The binder covers a patch of PDZ and LIM domain protein 2 built mainly from β-strands, with helices and loops at its margins. The strands present threonines, a methionine and basic side chains, while the helices add a phenylalanine and several polar groups. The binder is a 117-residue nanobody (VHH). All the structures and binding outcomes here come from computation, and none from measurement.

Target sequence: MALTVDVAGPAPWGFRITGGRDFHTPIMVTKVAERGKAKDADLRPGDIIVAINGESAEGMLHAEAQSKIRQSPSPLRLQLDRSTIESEV

Starting nanobody: QVQLQESGGGLVQPGGSLRLSCAASGSISGVDALGWYRQAPGKQREPVAISLSGGVIYYAEPVKGRFTISRDNAQNKVYLQMNSLKPEDTAVYYCWLYIYDDNRHSWGQGTQVTVSS

Modelled complex:
Amino acid sequence: MALTVDVAGPAPWGFRITGGRDFHTPIMVTKVAERGKAKDADLRPGDIIVAINGESAEGMLHAEAQSKIRQSPSPLRLQLDRSTIESEV
Amino acid sequence: QVQLQESGGGLVQPGGSLRLSCAASGSISGVDALGWYRQAPGKQREPVAISLSGGVIYYAEPVKGRFTISRDNAQNKVYLQMNSLKPEDTAVYYCWLYIYDDNRHSWGQGTQVTVSS
């Protein structure tokens, strides 16, 4: 499911990522701080970041994505691919 | 530094099943991502299944519906149940974890899975 979230600034944004070209995975949200700006914007663990402030994240190195997020003006705009989460009951 | 040790690899016929295990030397409950990668001969290491925070799981497309990752935080173990195995699944399978604060990867030594008639 494609969607866009705007995380109100300023940094810190309140989330962590894994992935990138050097990880051979998409850039994915790993953790969202319980009381942070990303939580307020409904960013969720497992979201795949497909664009950062309109720039495609495809092929970004991990450190490249970190830098673009860290240096973002307010708001941080993320285009996401949010799939149906496989959960265990 | 957490150390990882895989087990459970072997030779299996197409359509068969295997269960891989990974024992961690320390706590896995606080890591940012952990799971499994694989590397076939002549190919780059590729993701298979990754457990993220909150019980969210990423599966690579070729294994969706056939492989299941699970974890036991109390025993510091991660598992990969592999069903409906195909020759294309032949690879060395590596247990992996990632710690964001240090940008640190930990890798196991790998366990060989061979799917052959």
């Amino acid at each position: 499911m494609a969607l866009t979230v705007d995380v109100a600034g300023p940094a810190p944004w309140g989330f962590r990522i894994t992935g990138g070209r050097d990880f051979h995975t998409p850039i994915m949200v790993t953790k969202v701080a319980e009381r942070g700006k990303a939580k307020d914007a409904d960013l969720r663990p497992g979201d795949i970041i497909v664009a950062i402030n309109g720039e495609s994240a495809e092929g970004m190195l991990h450190a490249e994505a970190q830098s673009k997020i860290r240096q973002s003006p307010s708001p941080l705009r993320l285009q996401l691919d949010r799939s149906t989460i496989e959960s265990e009951v | 530094q957490v150390q990882l040790q895989e087990s459970g690899g072997g030779l299996v016929q197409p359509g068969g099943s295997l269960r891989l295990s990974c024992a961690a030397s320390g706590s896995i409950s606080g890591v940012d991502a952990l799971g499994w990668y694989r590397q076939a001969p002549g190919k780059q290491r590729e993701p298979v299944a990754i457990s993220l925070s909150g019980g969210v799981i990423y599966y690579a497309e070729p294994v969706k519906g056939r492989f299941t990752i699970s974890r036991d935080n109390a025993q510091n173990k991660v598992y990969l149940q592999m069903n409906s195995l195909k020759p294309e699944d032949t690879a060395v399978y590596y247990c992996w974890l990632y710690i964001y604060d240090d940008n640190r990867h930990s890798w196991g030594q790998g366990t060989q899975v061979t799917v052959s008639s």

Numbering is sequential along each chain and follows no antibody scheme. In the starting model, the binder's Asp32 in CDR1 and Asp101 in CDR3 form salt bridges with target Arg16. Its Trp96, Tyr98 and His105 gather around target Phe23, while Leu52 and Tyr58 in CDR2 cover target Met28. Each candidate is made from, and compared with, the best design so far, called the baseline.

The first candidate combines Leu52 to Asn and Ser53 to Lys in CDR2 with Trp96 to Phe in CDR3, and it ranks far lower. The original side chains rest against target Met28, Lys31 and Phe23, respectively, but the mutant cannot be placed reliably. Less hydrophobic cover and a positive charge near Lys31 are plausible costs, though they cannot be separated. The starting design remains the baseline.

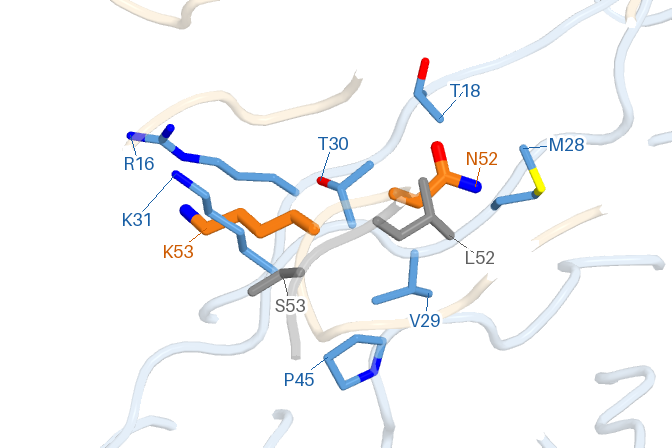
Leu52 to Asn and Ser53 to Lys are overlaid on the earlier pose, with old side chains gray, new ones orange, and target residues including Met28 and Lys31 blue. The close-ups each come from a single predicted structure, whose polar contacts are dashed; the text follows the consensus of the predictions, so the two can differ.

Gly54 to Glu, in CDR2, comes out ahead in the prediction. Neither residue makes lasting contact with the target, but the neighbouring binder Ser53 gains a hydrogen bond to the backbone of target Thr30. Replacing a flexible glycine may steady the loop, an indirect benefit. Glu54 joins the baseline.

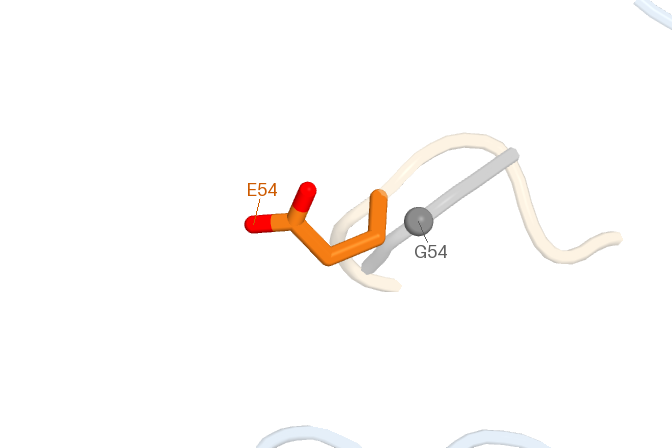
Gly54 to Glu is shown, with no target residue near enough to be drawn.

Ala33 to Met, in CDR1, is far inferior by the score. The alanine's methyl group sits against target Thr18, and with methionine no dependable binding geometry emerges. The likely reading is that there is too little room over the strand for a long side chain. Ala33 stays.

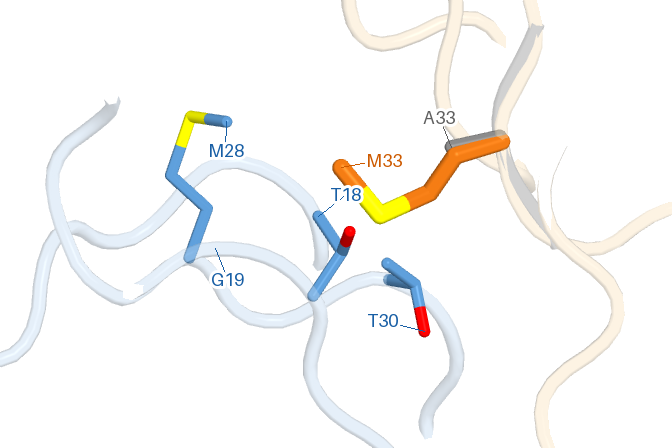
Ala33 to Met is overlaid on the earlier pose beside target Thr18, Met28 and Thr30.

In CDR3, Tyr100 to Phe with Asp101 to Pro ranks far worse. In the baseline, Tyr100 lies against target Arg16 and Ile17 and hydrogen-bonds to Arg70, whereas phenylalanine, lacking the hydroxyl, keeps only the Arg16 contact. Proline gives up the salt bridge to Arg16, and binder Tyr98 also loses its packing against target His62. The lost polar interactions probably matter, as may proline's constraint on the loop. Neither mutation is kept.

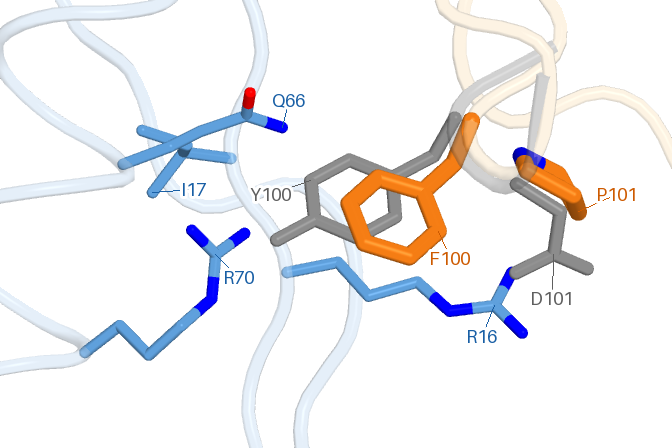
Tyr100 to Phe and Asp101 to Pro appear with target Arg16, Ile17, Gln66 and Arg70.

Leu52 to Ile with Tyr58 to Trp, both in CDR2, ranks higher. Tryptophan retains the tyrosine's contacts with target Pro26 and Met28 and extends to Thr25, while residue 52 moves from target Met28 to Thr30. Binder Asp32 gains packing and a hydrogen bond at Thr30, as Ser53 loses its bond to that residue's backbone, and binder Tyr100 reaches target Gln66. The broader indole seems well suited to the proline and methionine surface, but the gain belongs to the pair. Both are carried forward.

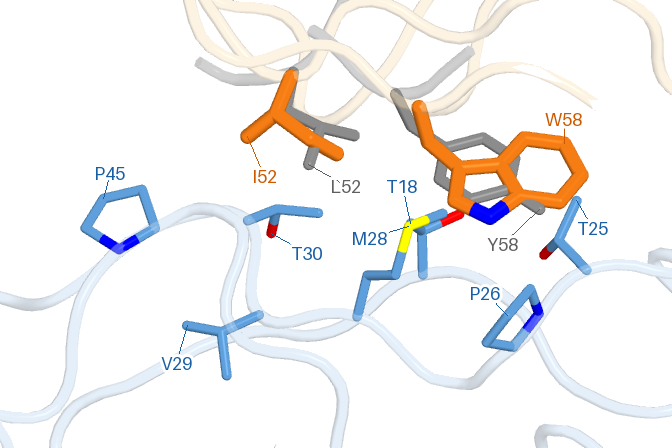
Tyr58 to Trp and Leu52 to Ile appear with target Thr25, Pro26, Met28 and Thr30.

A candidate carrying Ile52 to Tyr and Gly55 to Thr in CDR2, plus Asn103 to Tyr in CDR3, comes out far behind in the prediction. Beforehand, Ile52 touches target Thr30, Asn103 hydrogen-bonds to target His62 and Gln66, and Gly55 has no regular partner. The new complex is too uncertain to read contacts from. Every replacement is larger, so crowding is a reasonable guess. The baseline stands.

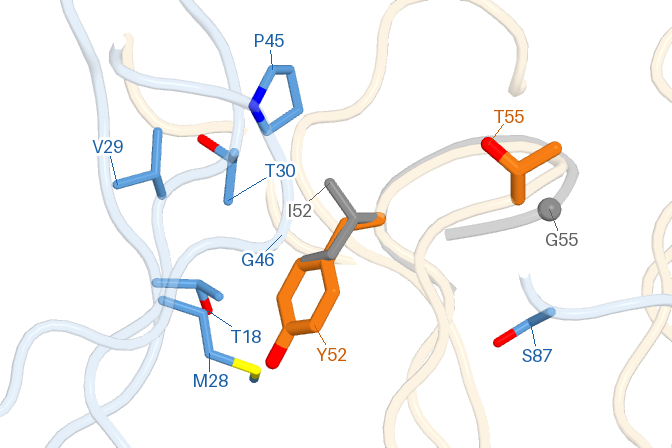
Ile52 to Tyr and Gly55 to Thr are overlaid on the earlier pose near target Met28, Thr30 and Pro45.

His105 to Gln, in CDR3, ranks about level with the baseline. Glutamine leans on target Phe23 as histidine does, suggesting that this contact does not require a ring. Elsewhere, binder Ile52 picks up target Met28 and binder Tyr100 lets go of target Gln66. With no clear gain, the baseline keeps His105.

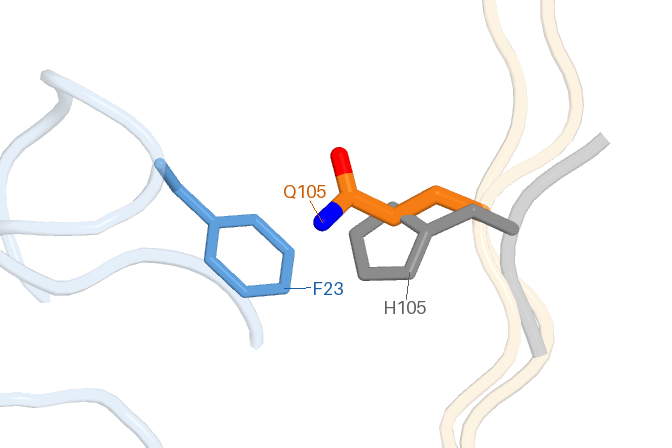
His105 to Gln is shown beside target Phe23.

Val31 to Ile, in CDR1, ranks lower and is dropped. Valine only grazes target Lys31, and isoleucine finds no consistent partner, although binder Ile52 gains contact with target Met28. These small changes do not explain the result.

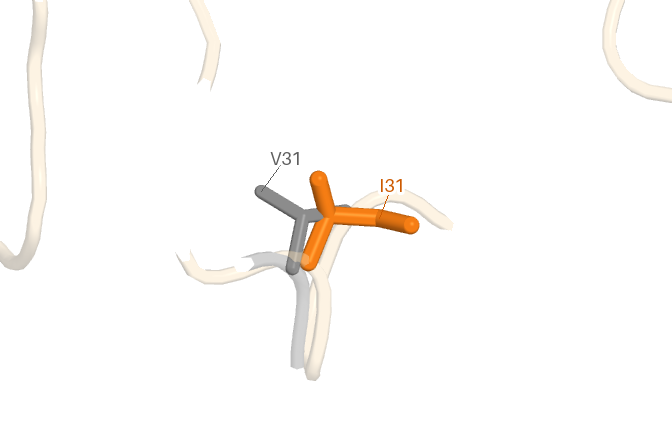
Val31 to Ile is shown, with no target residue within drawing distance.

Gly30 to Gln and Asp32 to Glu in CDR1, together with Tyr98 to Phe in CDR3, give a candidate that is inferior by the score. Gln30 loses glycine's faint contact with target Lys31. Glu32 preserves the salt bridge to target Arg16 but neither bonds to nor rests on Thr30. Phe98 stays against target Phe23 and His62, without the hydrogen bond to His62 or the Thr18 contact. Binder Tyr100 also leaves target Ile17 and Gln66, while binder Ile52 gains target Met28. Conserving charge and aromatic character apparently does not conserve the finer fit, and the baseline is unchanged.

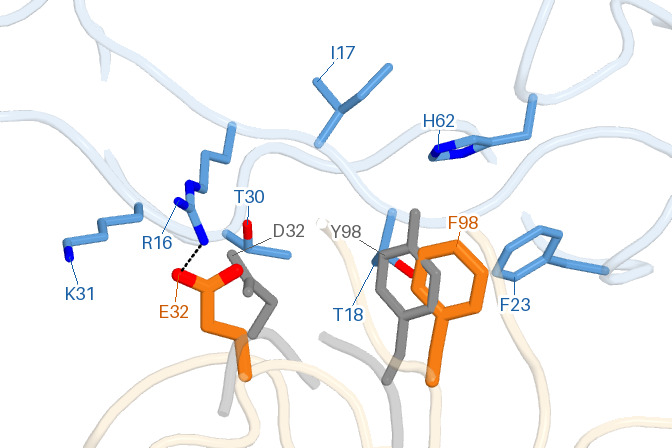
Tyr98 to Phe and Asp32 to Glu appear with target Arg16, Thr18, Phe23, Thr30 and His62.

With Tyr98 to Phe, Tyr100 to Lys and Asp101 to His, all in CDR3, the design ranks far lower. Phe98 holds target Thr18 and Phe23 but loses His62. Lys100 hydrogen-bonds to that histidine, in place of the tyrosine's contacts with target Arg16, Ile17, Gln66 and Arg70. His101 forfeits the salt bridge, and binder Ala33 comes off target Thr18. A more positive loop is probably a poor partner for this arginine-bearing surface. None of the mutations is retained.

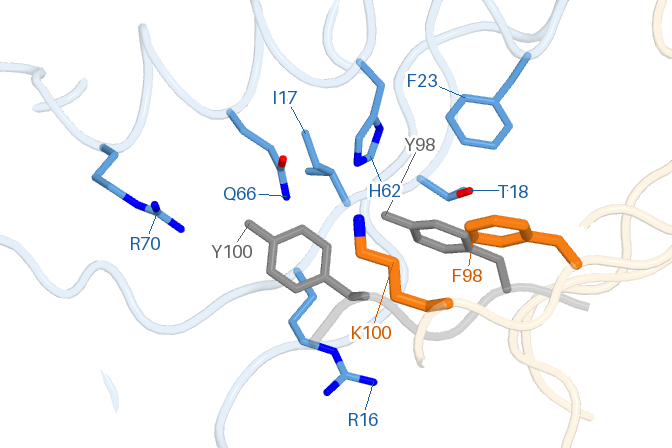
Tyr100 to Lys and Tyr98 to Phe appear with target Arg16, Phe23, His62 and Arg70.

Asp32 to Glu, Ile52 to Ala and Tyr100 to Val, one in each CDR, together rank far worse. Here Glu32 keeps both the salt bridge to target Arg16 and the hydrogen bond to Thr30, though not the aspartate's packing. The smaller Ala52 and Val100 merely brush target Thr30 and Arg16, respectively. The nanobody shifts, bringing its Glu54 and Val56 onto target Lys31 and Gly46, while its Ala33 and Tyr98 leave target Thr18 and Tyr98 loses its bond to His62. Lost side-chain volume may be what unseats it. The baseline holds.

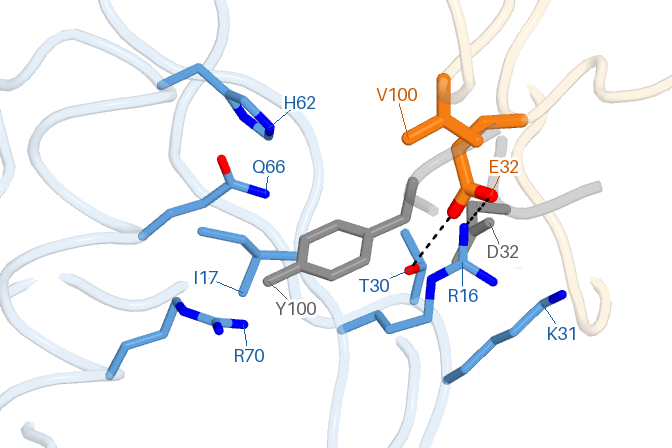
Asp32 to Glu and Tyr100 to Val appear with target Arg16, Ile17, Thr30 and Gln66.

The combination of Ile57 to Thr in CDR2 with Tyr98 to His and His105 to Gln in CDR3 is superior by the score. His98 still rests on target Thr18 and Phe23, but hydrogen-bonds to Thr18 instead of His62, and binder Tyr100 now packs against His62. Gln105 maintains the Phe23 contact, and residue 57 has no persistent partner in either form. The smaller ring at 98 may suit the strand while making room for Tyr100. His105 to Gln was neutral alone, but the other mutations are not isolated, so the credit is shared. All three enter the baseline.

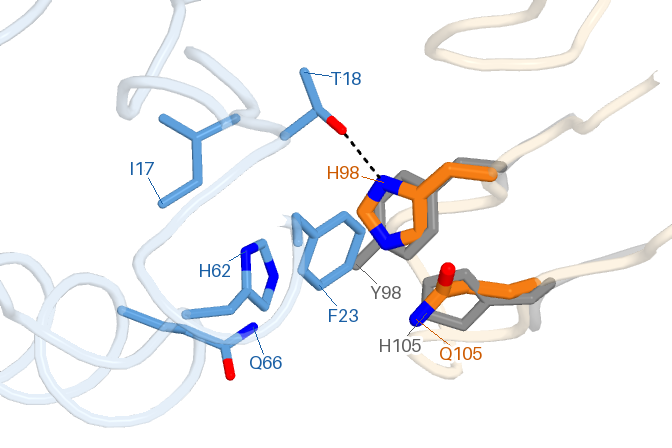
Tyr98 to His and His105 to Gln appear with target Thr18, Phe23 and His62.

Asp32 to Pro in CDR1 with Ile52 to Val in CDR2 comes out far behind in the prediction. Proline still touches target Thr30 but loses the hydrogen bond to it and the salt bridge to Arg16. Binder Val31 loses a backbone hydrogen bond to target Lys31, and binder Tyr100 slips off target Ile17 and His62. Val52 keeps Thr30 and, along with binder Ile50, gains target Met28. That extra packing seems not to repay the polar losses, and the pair is discarded.

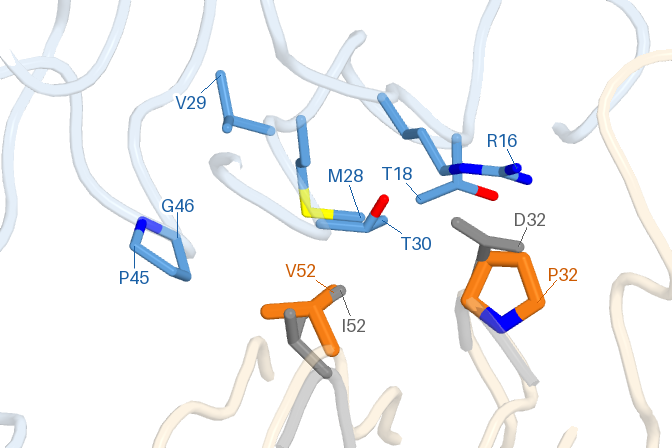
Ile52 to Val and Asp32 to Pro appear with target Arg16, Met28 and Thr30.

Asp32 to Ala, Ile52 to Pro and Asp101 to Ser, spread across the three CDRs, rank far lower as a set. Neither salt bridge to target Arg16 survives, and Ala32 scarcely reaches target Thr30. The nanobody settles differently, with Pro52 on target Met28 and Thr30, binder Ile50 on Met28, and binder Ser53 and Glu54 bonding to the Thr30 backbone. Meanwhile its Val31, Trp58 and Tyr100 lose target Lys31, Thr25 and Ile17, respectively. New CDR2 contacts again appear a poor substitute for charge pairing, and the baseline stays.

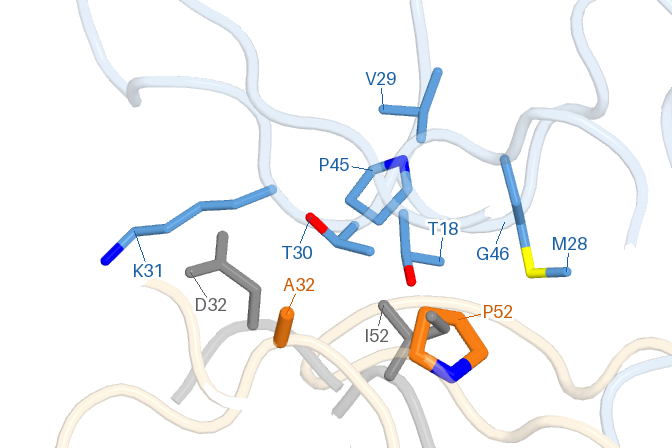
Ile52 to Pro and Asp32 to Ala appear with target Met28, Thr30 and Lys31.

Tyr100 to Arg, in CDR3, ranks worse. The tyrosine spans target Arg16, Ile17, His62 and Gln66 and hydrogen-bonds to Gln66. Arginine touches only Arg16, putting like charges together, and binder Asp101 loses its salt bridge there. Repulsion and lost aromatic packing probably both contribute. Tyr100 is kept.

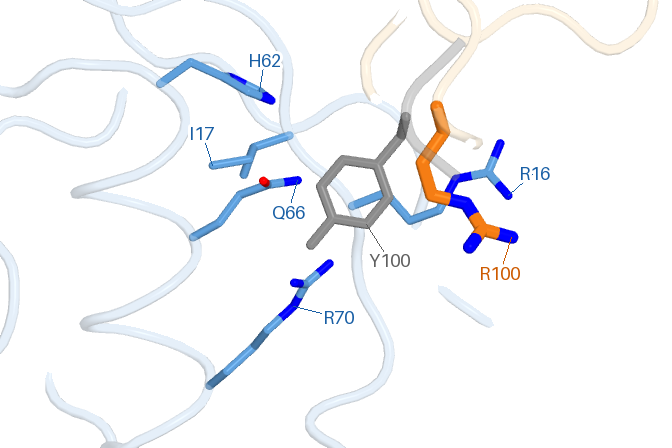
Tyr100 to Arg appears with target Arg16, Ile17, His62 and Gln66.

Asp32 to Tyr and Ala33 to Tyr in CDR1, with Tyr100 to Met in CDR3, make a candidate that is far inferior by the score. The original residues engage target Arg16, Thr30, Thr18 and the helix bearing His62 and Gln66, but the mutant yields no trustworthy placement. Removing an acid, enlarging residue 33 and losing the ring at 100 all echo earlier setbacks, though their shares here are unknown. The candidate is set aside.

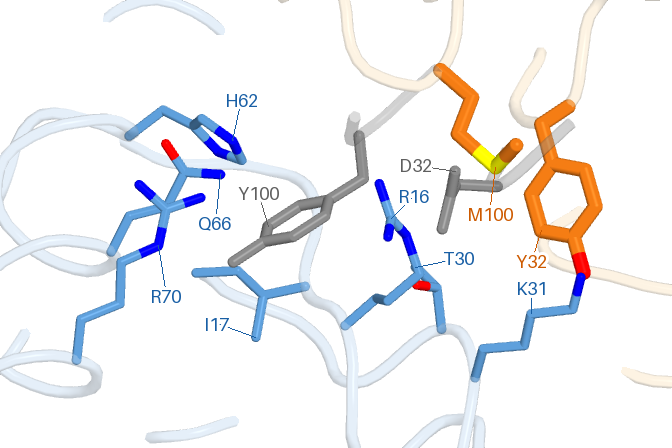
Tyr100 to Met and Asp32 to Tyr are overlaid on the earlier pose near target Arg16, Thr30, His62 and Gln66.

The best design overall carries Leu52 to Ile, Gly54 to Glu, Ile57 to Thr, Tyr58 to Trp, Tyr98 to His and His105 to Gln. It ranks far better than the starting nanobody, and its interface is predicted with confidence.

Final sequence: QVQLQESGGGLVQPGGSLRLSCAASGSISGVDALGWYRQAPGKQREPVAISISEGVTWYAEPVKGRFTISRDNAQNKVYLQMNSLKPEDTAVYYCWLHIYDDNRQSWGQGTQVTVSS

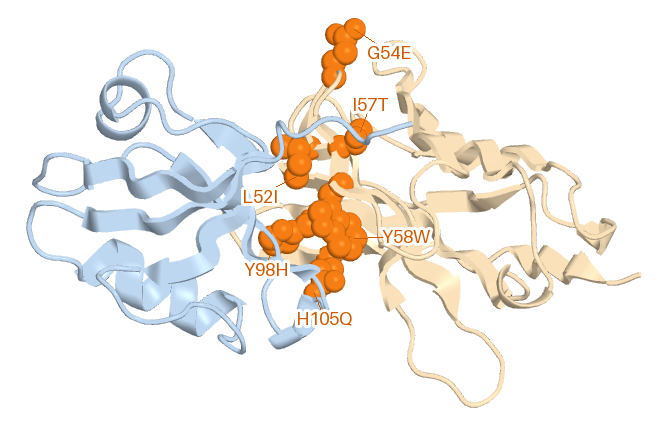
The whole final complex is shown with the target pale blue, the binder pale orange, and side chains that differ from the start as orange spheres.

The predictions favor a binder that meets target Arg16 with acids at positions 32 and 101, with Asp32 also hydrogen-bonding to target Thr30. They favor tyrosine at 100, reaching from the target's Arg16 and Ile17 to its His62 and Gln66, and a small residue at 33 over target Thr18. Around target Phe23, the preferred design has Trp96, a ring capable of hydrogen bonding at 98, and Gln105, where histidine also serves. Its framework contributes too, with Tyr37 bonding to the Phe23 backbone and Pro47 against target His24 and Thr25, though neither position is varied.

In CDR2, the predictions favor Trp58 across target Thr25, Pro26 and Met28, paired with Ile52 against Thr30, and they prefer glutamate to glycine at 54 despite its lack of steady contact. They disfavor bulk at 33, positive charge near target Arg16, and combinations that remove either acid or the tyrosine at 100, even when new packing appears elsewhere.